Designing an antibody Fv against Rhodothermus marinus GroES

This site on the co-chaperonin GroES from Rhodothermus marinus posed a mixed chemical problem. A lysine-bearing N-terminal stretch, a hydrophobic patch and an acidic turn lay close together, so one binder had to accommodate both signs of charge, nonpolar side chains and exposed backbone. All structures and binding effects here were computed, with nothing measured experimentally.

Target sequence: MAKVKIKPLSDRVVIKPEPPEEKTESGLYIPDTAKEKPQRGTVIAVGPGRVENGTKIEMSVKEGDKVLYGKYAGTEITIDGEEYLIMRETDILGIIEEEK

Starting Fv: VH: QVQLVESGGGVVRPGRSLRLSCAASGFTFSKYSMNWVRQAPGKGLEWVAYINHNGSVKYYRDSVKGRFTISRDDSKNTLYLQMNSLRTEDTAVYYCARFSARPGYRGVFTSVFDVWGLGTTVTVSS VL: DIVMTQSPLSLSVTPGEPASISCRSSQSLLDDGSDNFLDWYLQKPGHSPQLLIYLASKRESGVPDRFSGSGSGTEYTLKISRVEAEDVGVYYCMQALENPLTFGQGTKLEIK

Backbone model:
Amino acid sequence: MAKVKIKPLSDRVVIKPEPPEEKTESGLYIPDTAKEKPQRGTVIAVGPGRVENGTKIEMSVKEGDKVLYGKYAGTEITIDGEEYLIMRETDILGIIEEEK
Amino acid sequence: QVQLVESGGGVVRPGRSLRLSCAASGFTFSKYSMNWVRQAPGKGLEWVAYINHNGSVKYYRDSVKGRFTISRDDSKNTLYLQMNSLRTEDTAVYYCARFSARPGYRGVFTSVFDVWGLGTTVTVSS
Amino acid sequence: DIVMTQSPLSLSVTPGEPASISCRSSQSLLDDGSDNFLDWYLQKPGHSPQLLIYLASKRESGVPDRFSGSGSGTEYTLKISRVEAEDVGVYYCMQALENPLTFGQGTKLEIK
């Protein structure tokens, strides 16, 4: 069977992790005493957002966004040999925006 | 380097059996679903059988159901196709092919044949 | 079973010129209005197949950008903007929507 569908619930997001070493990173230095190095990934799917006290909290990320997240964020899922992460939007540290 | 190498093909008479093997290397075999795809001489591609990552789900094209059995041994990184009661129409090059996931929209995924073996030839003739 | 029909079955192209290959399915390959489950493969002479395009329009990593796919529902097209000698071989469309997975008959591309 070739098709699988994953619908993230609430404020959850499905991320495709970027391979770790072969990236063209911006040369950001992380001291030895710092926390784990942030990871990069691409947003594959976005949940509908959570509702808090009757108010919908809009998602800040969308499909296709390049994002930074903490190394241990999220739950890993494997689909036919490929690994993805499911995490809450609050586990995402930022969106990587490309300039001209 | 990711690689698949088939073996076990040969020339046999109708009604006989063959077992094909596909040796995998360069990737974690137990994480992938696997397939057999065949190609009759001068003809197009034809999907034959599927096995999921842990062997719990198997599918076959109708023309081989009951005669062919797909299996895997993850400790040997090897995919198998046991072919019984062979017919002349089973004559083909047999490829093993790895399924790998690709993302679509809205949480949809498809599996693609991203790695193929070199093929092994099975000839069934009287 | 979903029947996949390609046209033309053979194509002869001058190097540097465009090529176009059509694929029609006997039923829609569009899932939930989201994705079209149609893949394109190339089998070069003497080689096993290789993936070019998945989900109708997405290019596999390492595939040159002169290859593009389009279409929806029951009709799909593979285009090569400038054919090169290395593009020679047989092109297959395949539906990935349901078992049994089924391929088109193939389109043989040759250089004039």

Binder residues are marked VH or VL and numbered sequentially along each chain, and unmarked residues belong to GroES. Initially, CDR-H3 ran along the target backbone from Ala2 to Ile6, CDR-H1 met the turn around Asp80, and CDR-L1 faced Lys3 and Lys5. Each round began from the best design so far, called the reference.

1. With VH K31Q, Y32R and G107F introduced, predicted affinity fell sharply. In the reference, VH Lys31 formed a salt bridge with Glu83, VH Tyr32 rested against Asp80 and Gly81, and VH Gly107 made a backbone hydrogen bond with Ile6. The variant could not be placed reliably on GroES, and the damage could not be assigned to any one mutation.

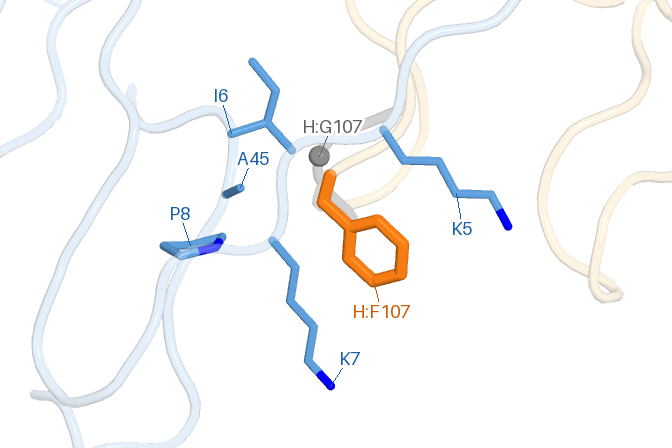
VH G107F near Lys5, Ile6 and Ala45, with the old residue gray, the new one orange and target residues blue. These views use one predicted model apiece and draw its polar contacts as dashes; the description keeps to bonds found in a majority of the models.

2. The combination of VH K31R, F99I and G107A was computed to be strongly unfavorable. It kept the positive charge facing Glu83, but removed an aromatic ring beside Met1 and added a methyl group where the loop paired with Ile6. No dependable binding geometry emerged. Both rounds so far had replaced VH Gly107, making it a suspect without isolating it.

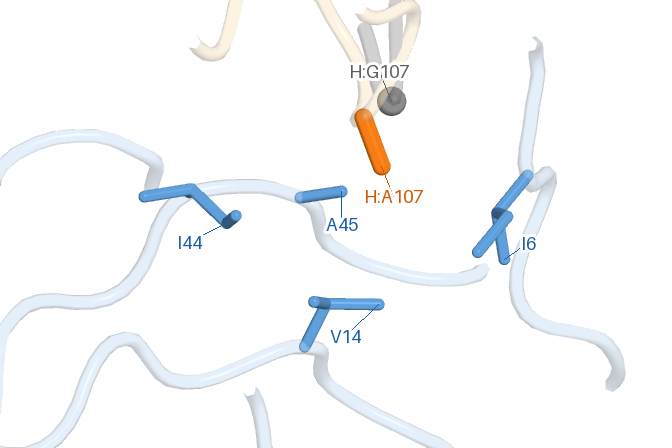
VH G107A beside Ile6, Val14, Ile44 and Ala45.

3. In the presence of VH A101S, modelled binding appeared enhanced. Serine preserved the alanine's contacts with Ile79 and Glu82 and its backbone hydrogen bond to Asp80, while adding hydrogen bonds to the Ile79 backbone and to Tyr84. The hydroxyl probably satisfied nearby polar groups at little cost in space. This variant became the reference.

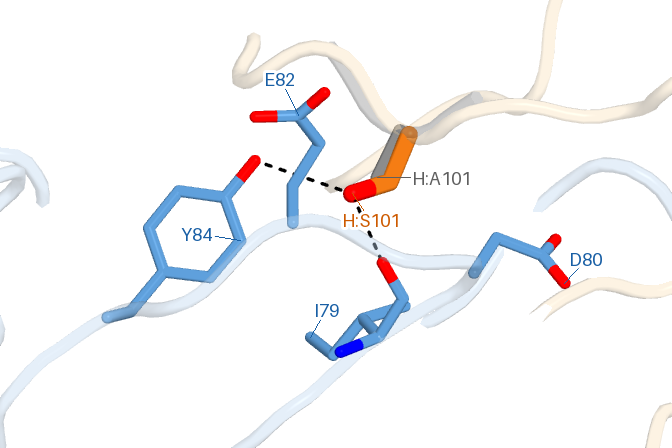
VH A101S among Ile79, Asp80, Glu82 and Tyr84.

4. With VH K31Q introduced alone, predicted affinity fell. Glutamine retained the backbone hydrogen bond to Gly81 but lost the salt bridge to Glu83, suggesting that the charge itself mattered at this CDR-H1 position. The lysine stayed.

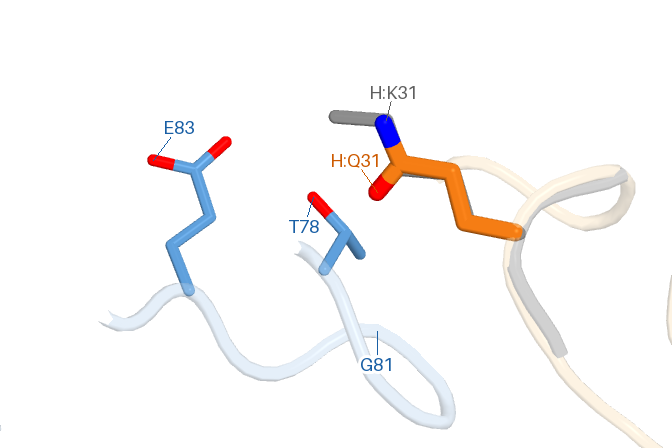
VH K31Q facing Thr78, Gly81 and Glu83.

5. VH S101V was predicted to be highly unfavorable for binding. Valine lacked the hydroxyl that had bonded to Tyr84 and the Ile79 backbone, and its branched side chain may have crowded the turn. The model gave no trustworthy complex in which to check that explanation, and serine was retained.

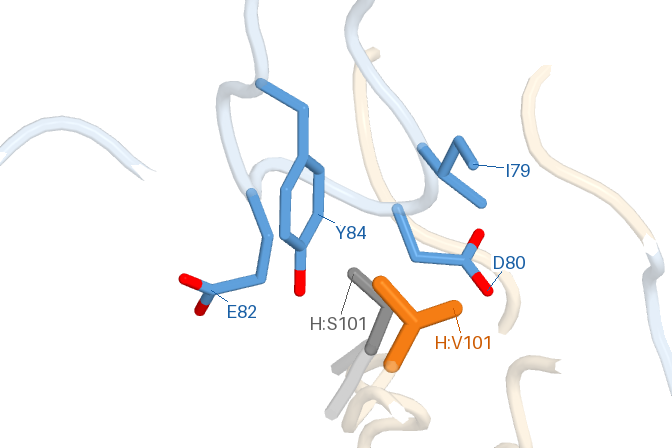
VH S101V with Ile79, Asp80, Glu82 and Tyr84.

6. In the presence of VH V57E, VL L97D and VL N99D, computed binding appeared stronger. In CDR-L3, VL Leu97 had made no consistent contact, whereas aspartate formed a salt bridge and a backbone hydrogen bond with Lys3. VL Asp99 settled against Met1, which the asparagine had only grazed. VH position 57 had no lasting contact before or after. Charge pairing with Lys3 was a plausible explanation, though no mutation was isolated, and all three entered the reference.

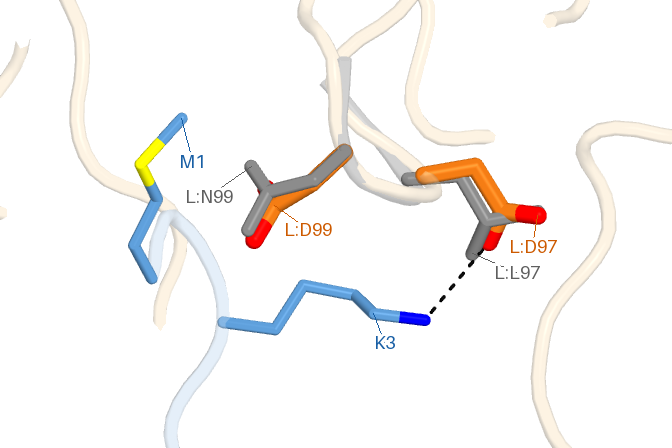
VL L97D and N99D beside Met1 and Lys3.

7. With VH F99S introduced, expected affinity dropped steeply. The phenylalanine, at the base of CDR-H3, lay against Ala2 in this reference. A small polar replacement may have removed both that packing and support for the loop, but the variant's placement was too uncertain to tell. It was discarded.

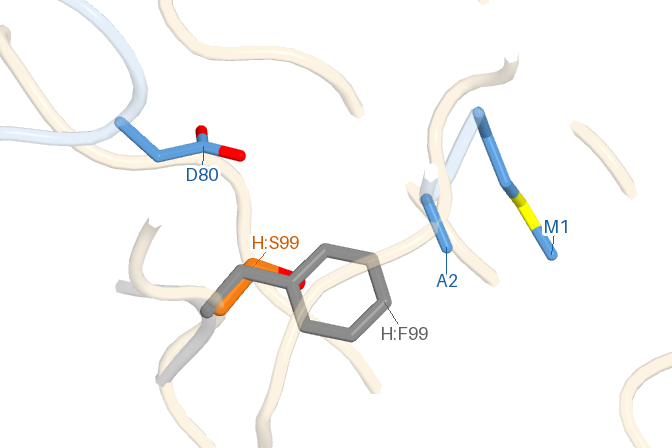
VH F99S laid onto the earlier design's pose, near Met1, Ala2 and Asp80.

8. VH S101V, repeated on the updated reference, was again computed to be strongly unfavorable. This time the complex could be interpreted: valine touched Ile79, Asp80 and Glu82, but the serine's hydrogen bonds to Tyr84 and the Ile79 backbone were gone. Nonpolar bulk seemed a poor exchange for those bonds beside an acidic turn.

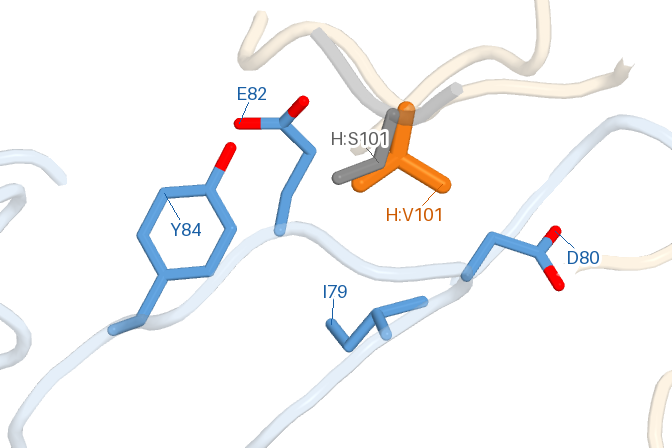
VH S101V against Ile79, Asp80, Glu82 and Tyr84.

9. In the presence of VH F109I, predicted binding appeared enhanced. Isoleucine still covered Ile6, Ile44, Ile79 and Tyr84, and it kept the backbone hydrogen bond to Val4 while giving up packing there. Nearby, VH Gly107 gained a backbone hydrogen bond with Ile44 and VH Thr110 bonded to the Ala2 backbone, although VH Ser100 and Ser101 lost their contacts with Glu82. The smaller side chain may have let the loop seat more closely. It was carried forward.

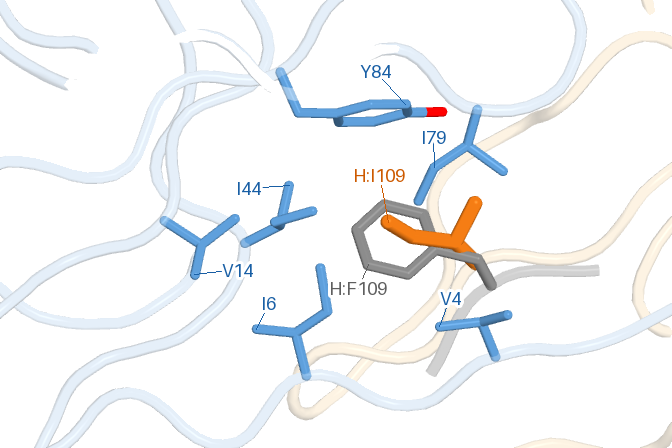
VH F109I among Val4, Ile6, Ile44, Ile79 and Tyr84.

10. With VH K31R, VH G107N and VL F37Y introduced, modelled affinity fell a long way. The contacts did not explain it well. Arginine and tyrosine kept their predecessors' partners, and asparagine retained the backbone bonds while adding contact with Ala45 and a hydrogen bond to Glu63. Lys5 lost its packing against VH Val108 but gained a salt bridge with VL Asp31. Backbone strain from replacing glycine would fit all the substitutions tried there, although each had come with other mutations.

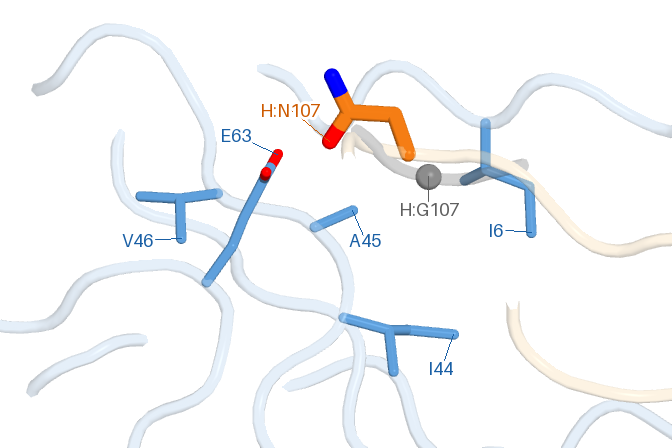
VH G107N near Ile6, Ile44, Ala45 and Glu63.

11. Together, VH Y50R, R102Y and G104A were predicted to be very unfavorable. VH Arg50 in CDR-H2 lay against Met1 as the tyrosine had, and the other two positions still only brushed the target. VL Asp99 gained a hydrogen bond to the Met1 backbone, while VL Asp97 lost its backbone bond to Lys3 and VH Lys31 lost contact with Thr78. These modest shifts left so large a decline unexplained.

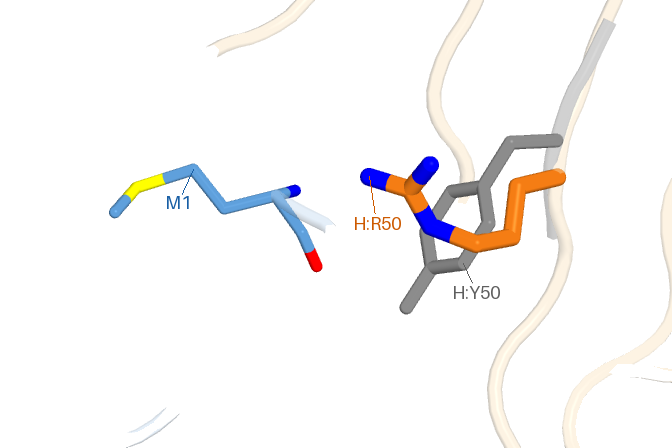
VH Y50R next to Met1.

12. In the presence of VH Y32F, S101A and I109F, computed binding appeared diminished. VH Phe32 rested on Asp80 and Gly81 just as tyrosine had. The other two mutations reversed earlier gains, and the serine's side-chain hydrogen bonds disappeared along with the bond between VH Gly107 and Ile44. Recovered contacts with Glu82 and Lys5 apparently did not compensate. This agreed with rounds 3 and 9 but left the effect of VH Y32F unknown.

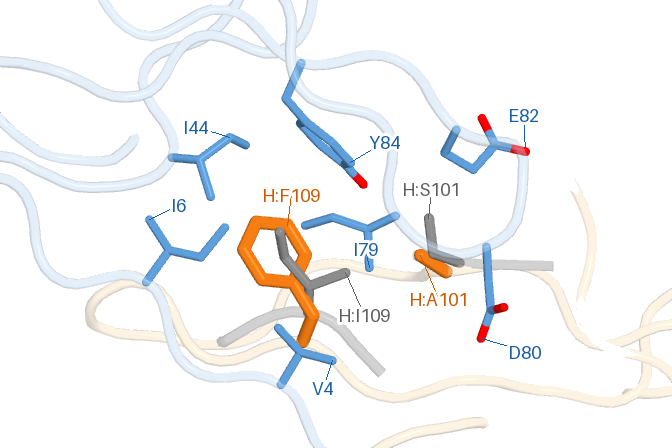
VH I109F and S101A with Val4, Ile6, Ile44, Ile79, Asp80 and Tyr84.

13. With VL F37M introduced, predicted affinity held roughly steady. Methionine lay against Lys3 as phenylalanine had, suggesting that this contact did not require a ring. VL Asp31 picked up contacts with Lys3 and Lys5, and VH Arg106 gained a backbone bond with Ile44, without a clear net benefit. The reference was unchanged.

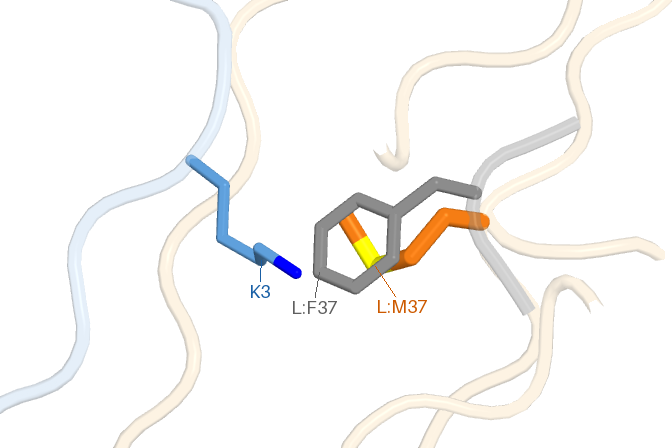
VL F37M alongside Lys3.

14. VH I109P was computed to be severely unfavorable. Isoleucine had both covered the hydrophobic patch and paired with the Val4 backbone. Proline, with no amide hydrogen and a constrained ring, could have disrupted both roles, though no credible bound arrangement was available to confirm this. Isoleucine was kept.

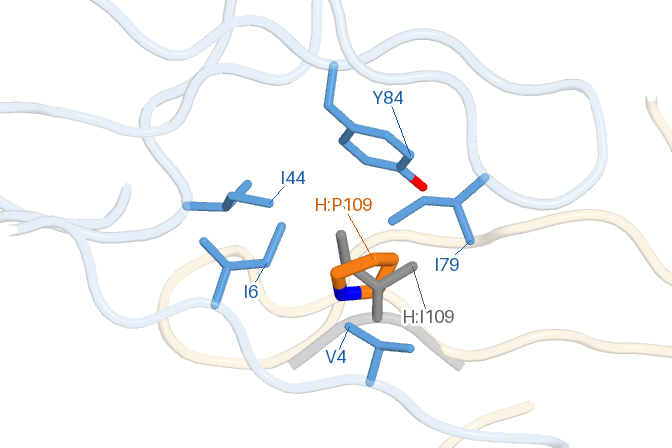
VH I109P laid onto the earlier design's pose, among Val4, Ile6, Ile44, Ile79 and Tyr84.

15. In the presence of VH Y105E, modelled binding appeared essentially unaffected. The tyrosine had only skimmed Ile44 and Glu63, and glutamate placed a negative charge near Glu63. Solvent may have screened the repulsion at this peripheral position. The mutation was not adopted.

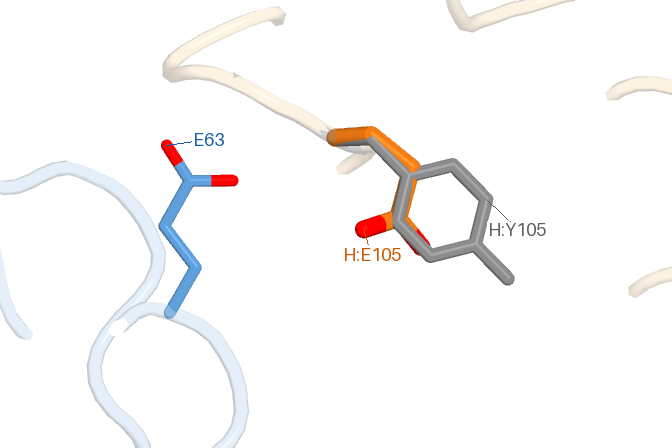
VH Y105E near Glu63.

The best design was the one from round 9, carrying VH V57E, A101S and F109I with VL L97D and N99D. It was predicted to bind far better than the starting Fv, and its interface was modelled with confidence.

Final Fv: VH: QVQLVESGGGVVRPGRSLRLSCAASGFTFSKYSMNWVRQAPGKGLEWVAYINHNGSEKYYRDSVKGRFTISRDDSKNTLYLQMNSLRTEDTAVYYCARFSSRPGYRGVITSVFDVWGLGTTVTVSS VL: DIVMTQSPLSLSVTPGEPASISCRSSQSLLDDGSDNFLDWYLQKPGHSPQLLIYLASKRESGVPDRFSGSGSGTEYTLKISRVEAEDVGVYYCMQADEDPLTFGQGTKLEIK

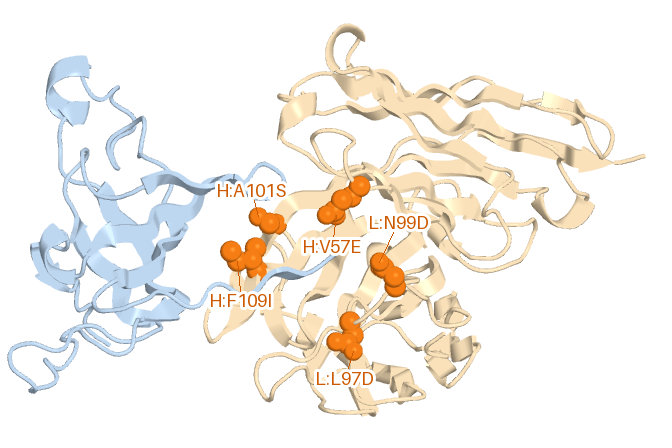
The whole final complex, with GroES pale blue, the Fv pale orange and side chains that differ from the start as orange spheres.

Overall, the predictions favored a CDR-H3 that paired its backbone with the target's N-terminal stretch through VH positions 107, 109 and 111. They preferred isoleucine over phenylalanine at VH 109, against Ile6, Ile44, Ile79 and Tyr84, and a small hydroxyl side chain at VH 101 to reach Tyr84 and the Ile79 backbone. VH Phe99 supplied packing against Ala2 and Asp80, while VH Ser33 and Ser111, never varied, hydrogen-bonded to Asp80.

Around that core, the favored design matched charges, with VH Lys31 opposite Glu83 and VL Asp97 opposite Lys3, although the aspartate was tested only in combination. VL 37 accepted either phenylalanine or methionine, and VH 105 tolerated glutamate. The predictions argued against valine at VH 101, proline at VH 109, serine at VH 99 and removal of the charge at VH 31. More tentatively, they favored leaving VH Gly107 alone.